# Designing a minibinder for the cupin protein WbuC

The target was WbuC, a bacterial cupin fold metalloprotein.

Target sequence: MPDRLPGMLLCARPSLRLTMESHMKKLDVARLASLADEAAHSPRLRMNHNLHQELADPIQRLAIAMEPGTYIRPHRHLQTWELLTSLQGRFVVLNFDDEGTVIARAVLGEETSVLETPVASWHAVLSLDPGAVIFEVKHGPYAPFREEDFAPWSPAVDDVAGQQALMAWYRHAEVGQRWPGR

Starting binder, 74 residues: SLARFMKMSRKEKLKRIKAHIAYQMYESDGSKKDEKELWKAAKKLTDEQLDILYELLTNMNAIQFAKFIKELKA

Folding the sequences together gives this model.
């Protein structure tokens, strides 16, 4: 791997361009369709389209295409709220307390147009429709998840059966309930 | 932006590259082993090569990045 990188950079050498940041950025119908198609063919069944130019940007704002099979592990962002709206399709959004009890539920793209999860709140998202796209705004800069940012009761990345069970439960979970598979 | 990146010190360029490698590995469901190996290779690059890598990392989606890693390992 390491020995091939310089040669691959030479072969892939793009025309280095200085991009003006003054242009209106748009997510039009064609881009939403292609983003949804990219997500459907990706290993994680999700695909981001970032409007922020850099991971260091103090305001992260992005579209995320997700399939109904996309696993969003219950997680928190200790440094930011998270504002969510649907651009197309429907999403269940759940908030949990520290013990994994559902304390709030909403369906974006149905009864709820926009919602905001509180700073440090445990939450999860489930796409209800193929080709759905959610839009997200939060404080940056980008920070990779640490293990403590995931709910300890939730299935890990290698627990495929647990993930499927949790997602099936997300669809119908109501305030006051806890996932029985814990 | 690329223009801003190109004016950074080597230390700052490497900090940004490390963050972008971590981002792309997460988005592509890449392995921690591949993340470490790409970072190790990136640290040996010249500043000009880091500029090219930054442009690639900021313009690839997760599918393209996974293909890039596969070709790097070939």
């Amino acid at each position: 791997m390491p020995d091939r990188l310089p040669g691959m950079l030479l072969c892939a050498r793009p025309s280095l361009r200085l991009t003006m940041e003054s242009h209106m950025k748009k997510l039009d119908v064609a881009r939403l369709a292609s983003l949804a198609d990219e997500a459907a063919h990706s290993p994680r069944l999700r695909m981001n389209h970032n409007l922020h130019q850099e991971l260091a940007d103090p305001i992260q704002r992005l579209a995320i295409a997700m399939e109904p099979g996309t696993y969003i592990r219950p997680h928190r962002h200790l440094q930011t709220w998270e504002l969510l709206t649907s651009l197309q399709g429907r999403f269940v959004v759940l908030n949990f307390d520290d013990e994994g009890t559902v304390i709030a539920r909403a369906v974006l793209g149905e009864e709820t147009s926009v919602l905001e999860t509180p700073v440090a709140s445990w939450h999860a998202v489930l796409s209800l429709d193929p080709g759905a796209v959610i839009f997200e705004v939060k404080h940056g800069p980008y920070a990779p998840f640490r293990e403590e940012d995931f709910a300890p009761w939730s299935p890990a990345v290698d627990d495929v059966a647990g993930q499927q069970a949790l997602m099936a439960w997300y669809r119908h979970a109501e305030v006051g309930q806890r996932w029985p598979g814990r | 932006s690329l223009a801003r990146f190109m004016k950074m010190s080597r230390k700052e360029k490497l900090k940004r590259i490390k963050a972008h490698i971590a981002y792309q590995m997460y988005e592509s469901d890449g392995s921690k082993k591949d993340e470490k190996e790409l970072w190790k290779a990136a640290k040996k690059l010249t500043d000009e090569q880091l500029d090219i890598l930054y442009e690639l990392l900021t313009n690839m989606n997760a599918i393209q990045f996974a293909k890039f890693i596969k070709e790097l390992k070939a």

The site spanned the target's N-terminal helix and adjoining loops (M1 to L16), a stretch from E38 to A56 that included a strand, and a loop bearing Y142, P144 and F145. Each candidate carried binder substitutions made on the baseline, the best design so far. All structures and binding effects here came from prediction, not laboratory testing.

1. Y to T at position 23, E to I at 27, E to D at 48 and Q to M at 49, compared with the starting baseline, produced far looser predicted binding. No reliable pose emerged. Binder Y23 had hydrogen-bonded to target N48 and N50 and rested against L55 and Y142, while binder E27 had formed salt bridges with target R44 and R46. Threonine's short reach and isoleucine's lack of charge were plausible causes.

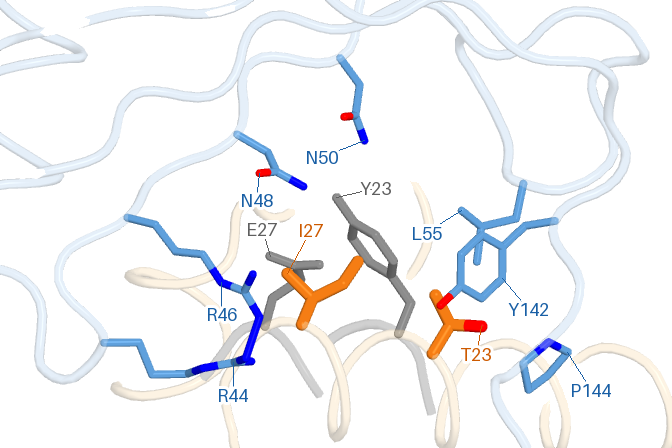
Binder Y to T at 23 and E to I at 27 near target R44, R46, N48, N50, L55 and Y142, with old side chains gray, new ones orange and target residues blue. Each close-up shows one of several predicted models, with close polar atoms joined by dashes; a bond that most other predictions lack is treated as absent in the text.

2. For A to L at position 19 and I to V at 52, the predicted binding call was an improvement. Alanine had only grazed target L55, whereas leucine packed against L55, Y142 and P144, probably helping by covering this hydrophobic patch. The smaller valine kept target L9 and R13 but let go of P14. This candidate became the baseline.

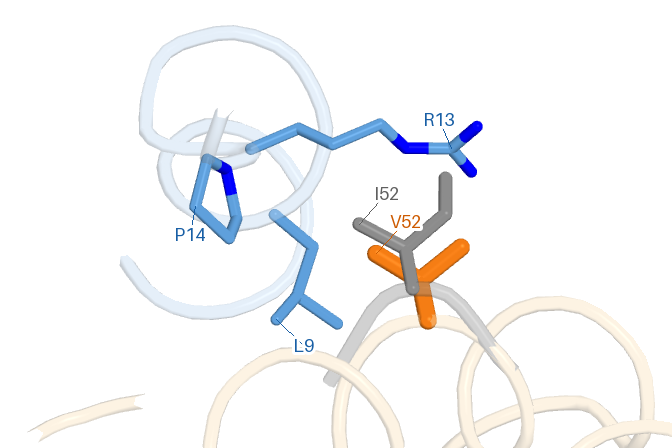
Binder I to V at 52 near target L9, R13 and P14.

3. The predicted outcome for R to K at position 4, L to A at 19, E to Q at 27 and E to D at 37 was a large loss against the baseline. Alanine surrendered the hydrophobic patch. Glutamine, similar in size to glutamate but uncharged, lost the salt bridge to target R46 and the hydrogen bond to N48. Either could have contributed, and the baseline stood.

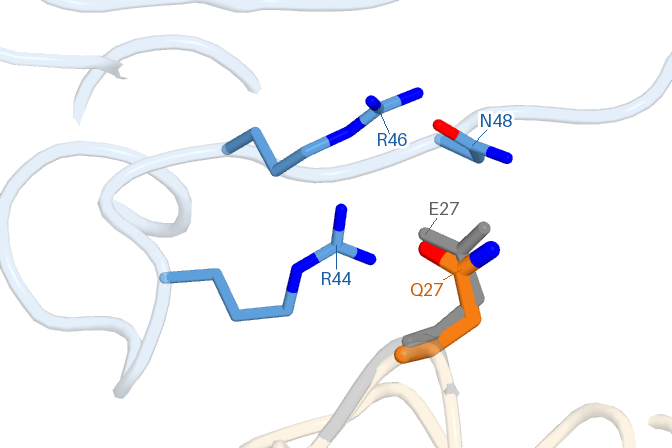
Binder E to Q at 27 near target R44, R46 and N48.

4. With L to A at position 19 and Y to I at 26, the model expected much worse binding than the baseline's. Alanine again uncovered the patch. Isoleucine at 26 kept the backbone hydrogen bond to target R44 but lost the ring's packing against R44 and F145, suggesting that the backbone bond alone was not enough.

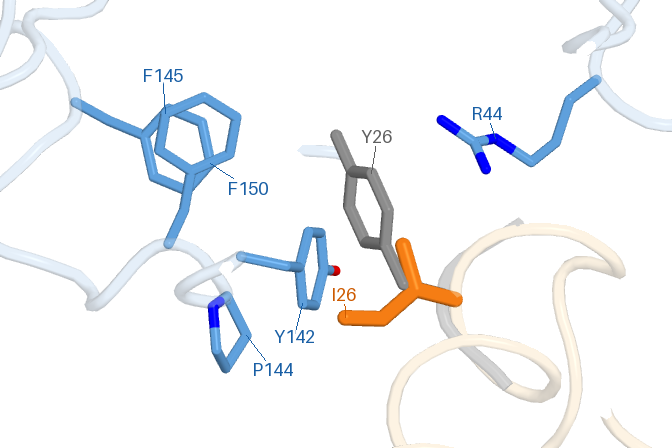
Binder Y to I at 26 near target R44, Y142, P144 and F145.

5. Set against the baseline, R to L at position 4 and E to V at 37 were predicted to bind about the same. Binder R4 had only brushed target E54, and binder E37 had skimmed target M1 and P2. Their hydrophobic replacements made little or no contact, so these charges appeared dispensable. Neither substitution was kept.

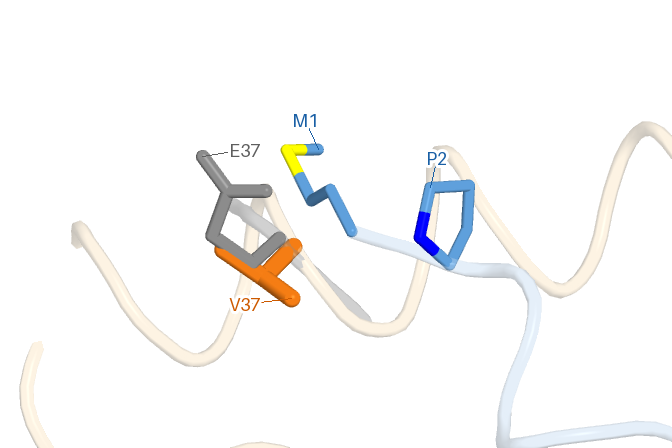
Binder E to V at 37 near target M1 and P2.

6. D to E at position 29 and L to I at 56, compared with the baseline, produced roughly equivalent predicted binding. The longer acid still lay against target R44. Isoleucine traded packing on target R13 and P14 for faint contact with L9 and A12, while binder E27 regained its salt bridge to target R44. These shifts may have offset each other, and the baseline stayed.

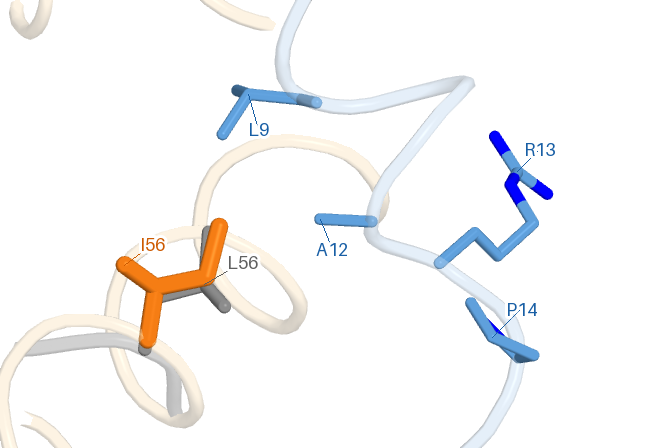
Binder L to I at 56 near target L9, A12, R13 and P14.

7. For Y to I at positions 23 and 26, E to M at 71 and K to H at 73, predicted binding was greatly weakened relative to the baseline. The candidate could not be placed reliably. Isoleucine offered neither a hydroxyl for target N48 and N50 nor a broad ring for R44 and F145. Losing both tyrosines was the likely cause, although binder E71 and K73 had also touched the target's N-terminus.

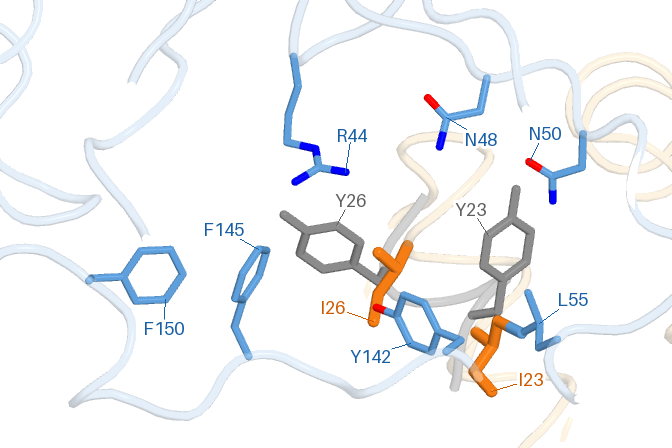
Binder Y to I at 23 and 26 near target R44, N48, N50, L55, Y142 and F145.

8. The predicted outcome for E to P at position 27, A to I at 41, E to D at 55 and K to L at 73 was a heavy loss against the baseline. With no dependable pose, explanations remained tentative. Proline removed the charge facing target R46 and may have distorted the binder's second helix. Isoleucine may have crowded target P2 and L5, where alanine had fitted.

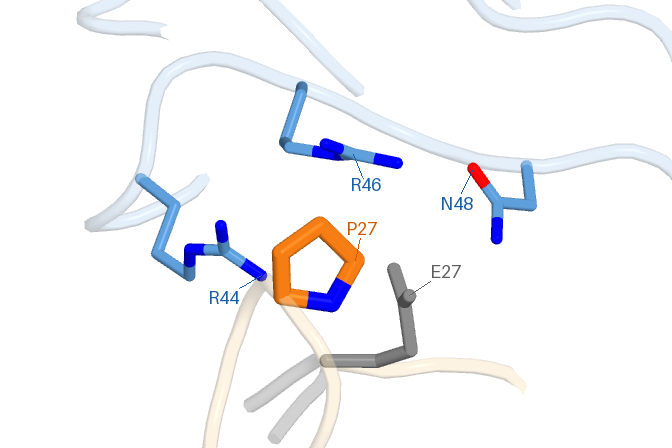
Binder E to P at 27, overlaid on the earlier design's pose, near target R44, R46 and N48.

9. With V to E at position 52 and N to Q at 59, the model expected about the same binding as the baseline's. Glutamate only grazed target L9 and R13, where valine had packed, and glutamine made slight new contact with target P14 and L16. Close packing at 52 therefore seemed optional. The baseline was retained.

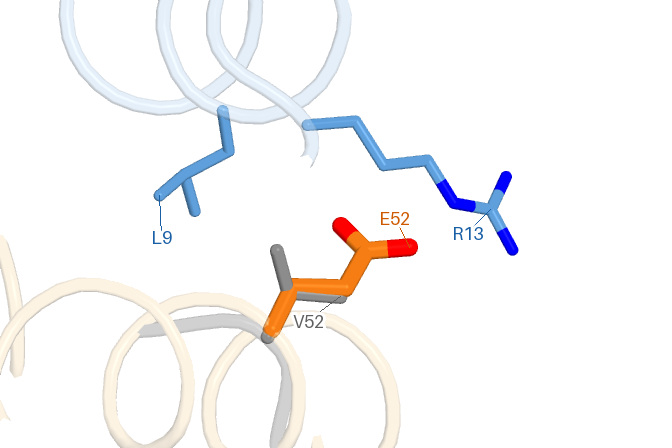
Binder V to E at 52 near target L9 and R13.

10. Set against the baseline, S to W at position 28, A to Y at 41, Q to I at 49 and L to I at 56 were predicted to bind far more weakly. Tyrosine kept target P2 but lost L5, and tryptophan scarcely reached target P43. Both isoleucines found hydrophobic partners, yet binder A22, L45 and N61 lost packing on target P144, L9 and M47, respectively. The bulky rings may have disturbed the wider fit.

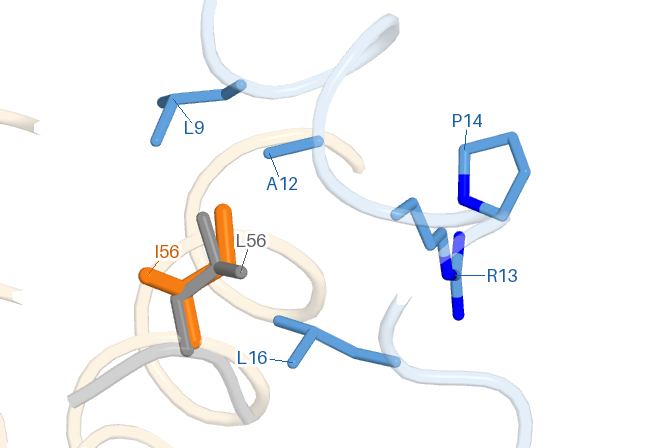
Binder L to I at 56 near target L9, A12, R13, P14 and L16.

11. E to D at position 37, L to A at 38, E to N at 55 and A to S at 62, compared with the baseline, produced tighter predicted binding. Aspartate settled against target M1, and asparagine packed on target P14 instead of L16. Alanine gave up target L5, which binder F68 picked up, and serine loosened contact with target M47. These mixed changes did not clearly explain the gain. All four entered the baseline.

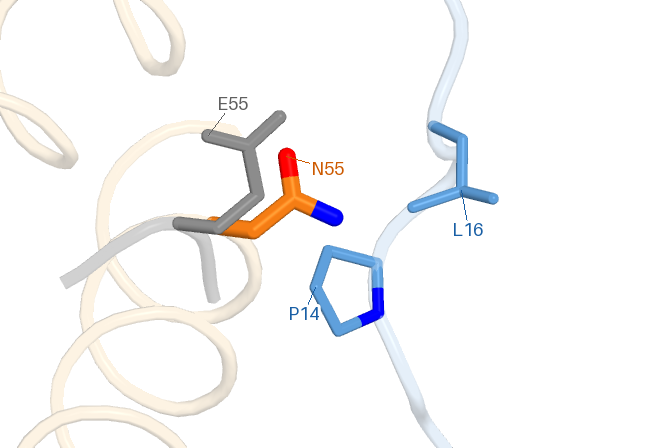
Binder E to N at 55 near target P14 and L16.

12. For Y to E at position 23, L to Y at 56, F to V at 68 and A to V at 74, predicted binding fell far below the baseline's. Glutamate retained tyrosine's partners, but the pose shifted. The new tyrosine met target M8 rather than A12, valine at 68 lost target L5, and binder Y26 lost its backbone hydrogen bond to target R44. Keeping the same contacts at 23 had not secured the overall fit.

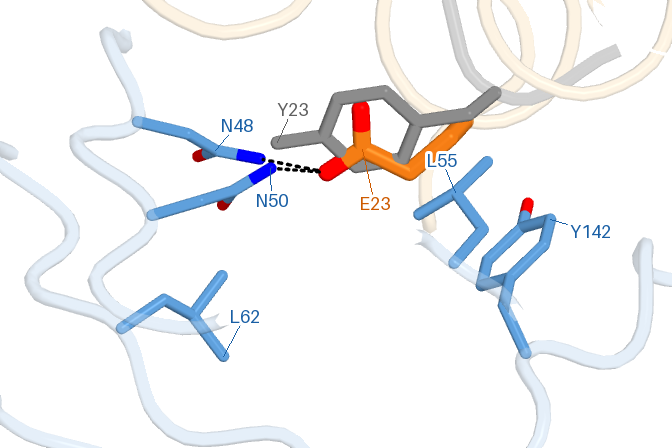
Binder Y to E at 23 near target N48, N50, L55 and Y142.

13. The predicted outcome for L to F at position 19, D to H at 29, L to A at 53 and E to L at 71 was a steep loss against the baseline. No trustworthy pose was found. Phenylalanine may have been too bulky for target L55, Y142 and P144, and alanine too short to replace leucine against target L9. Histidine also removed an acid paired with target R44.

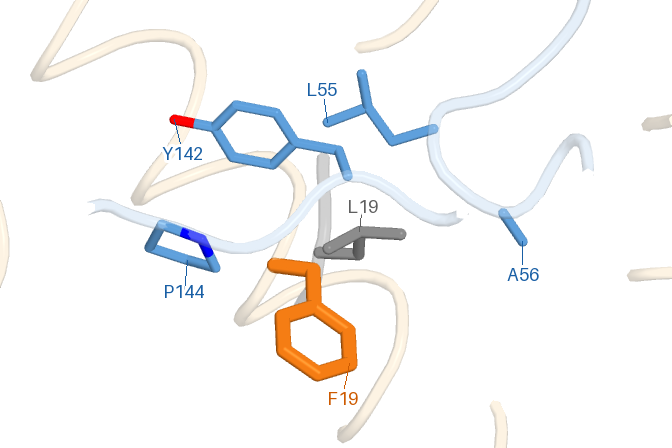
Binder L to F at 19 near target L55, Y142 and P144.

14. With A to K at position 3, K to E at 15, D to G at 29 and I to M at 69, the model expected better binding than the baseline's. The contacts did not explain why: the new residues at 3 and 15 made no lasting contact, methionine only brushed target M1, and glycine gave up the salt bridge to target R44. Glycine may have eased the binder's loop geometry. All four were carried forward.

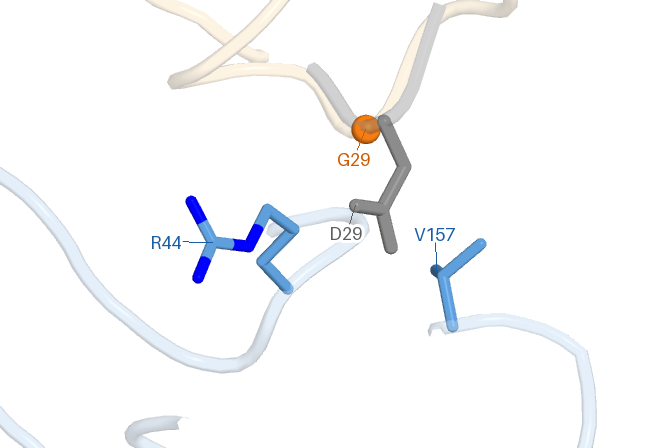
Binder D to G at 29 near target R44 and V157.

15. Set against the baseline, K to A at position 3 and E to K at 27 were predicted to bind much more weakly. Alanine merely restored an earlier glancing contact with target L18. Lysine, the likelier cause, lost the bonds to target R46 and N48 and put a positive charge near target arginines. Neither was kept.

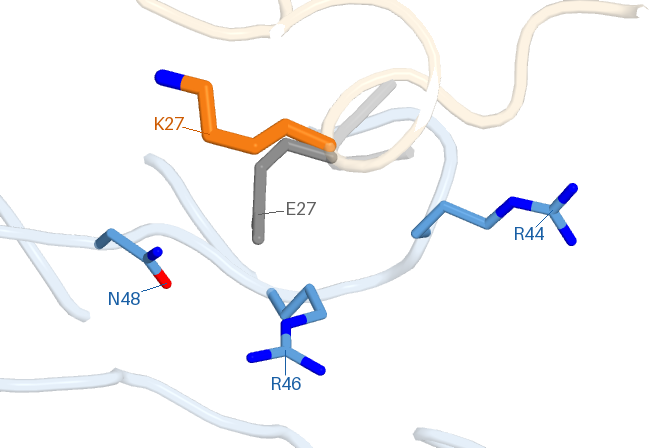
Binder E to K at 27 near target R44, R46 and N48.

The best design was candidate 14, which included the substitutions from candidates 2 and 11. It had a confidently modelled interface and far better predicted binding than the start.

Final binder: SLKRFMKMSRKEKLERIKLHIAYQMYESGGSKKDEKDAWKAAKKLTDEQLDVLYNLLTNMNSIQFAKFMKELKA

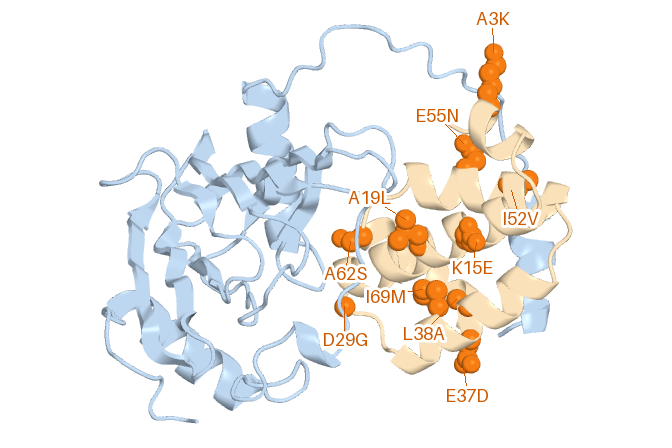
The final complex, with the target pale blue, the binder pale orange and side chains differing from the start as orange spheres.

Although no substitution was tested alone, the predictions favored an interface centered on the binder's second helix. Position 19 suited leucine, a medium-sized hydrophobe covering target L55, Y142 and P144. Tyrosine at 23 combined packing with hydrogen bonds to target N48 and N50, and tyrosine at 26 lay against target R44 and F145. Position 27 called for glutamate, facing target R46 and N48. Every candidate that replaced one of these fared far worse.

Binder A41, L45, L53, F68 and L72 supplied hydrophobic support along the target's N-terminal helix, while positions 4, 29, 37 and 52 tolerated variation. The predictions argued against bulk at 41, alanine or phenylalanine at 19, losing either tyrosine, and a neutral or positive side chain at 27.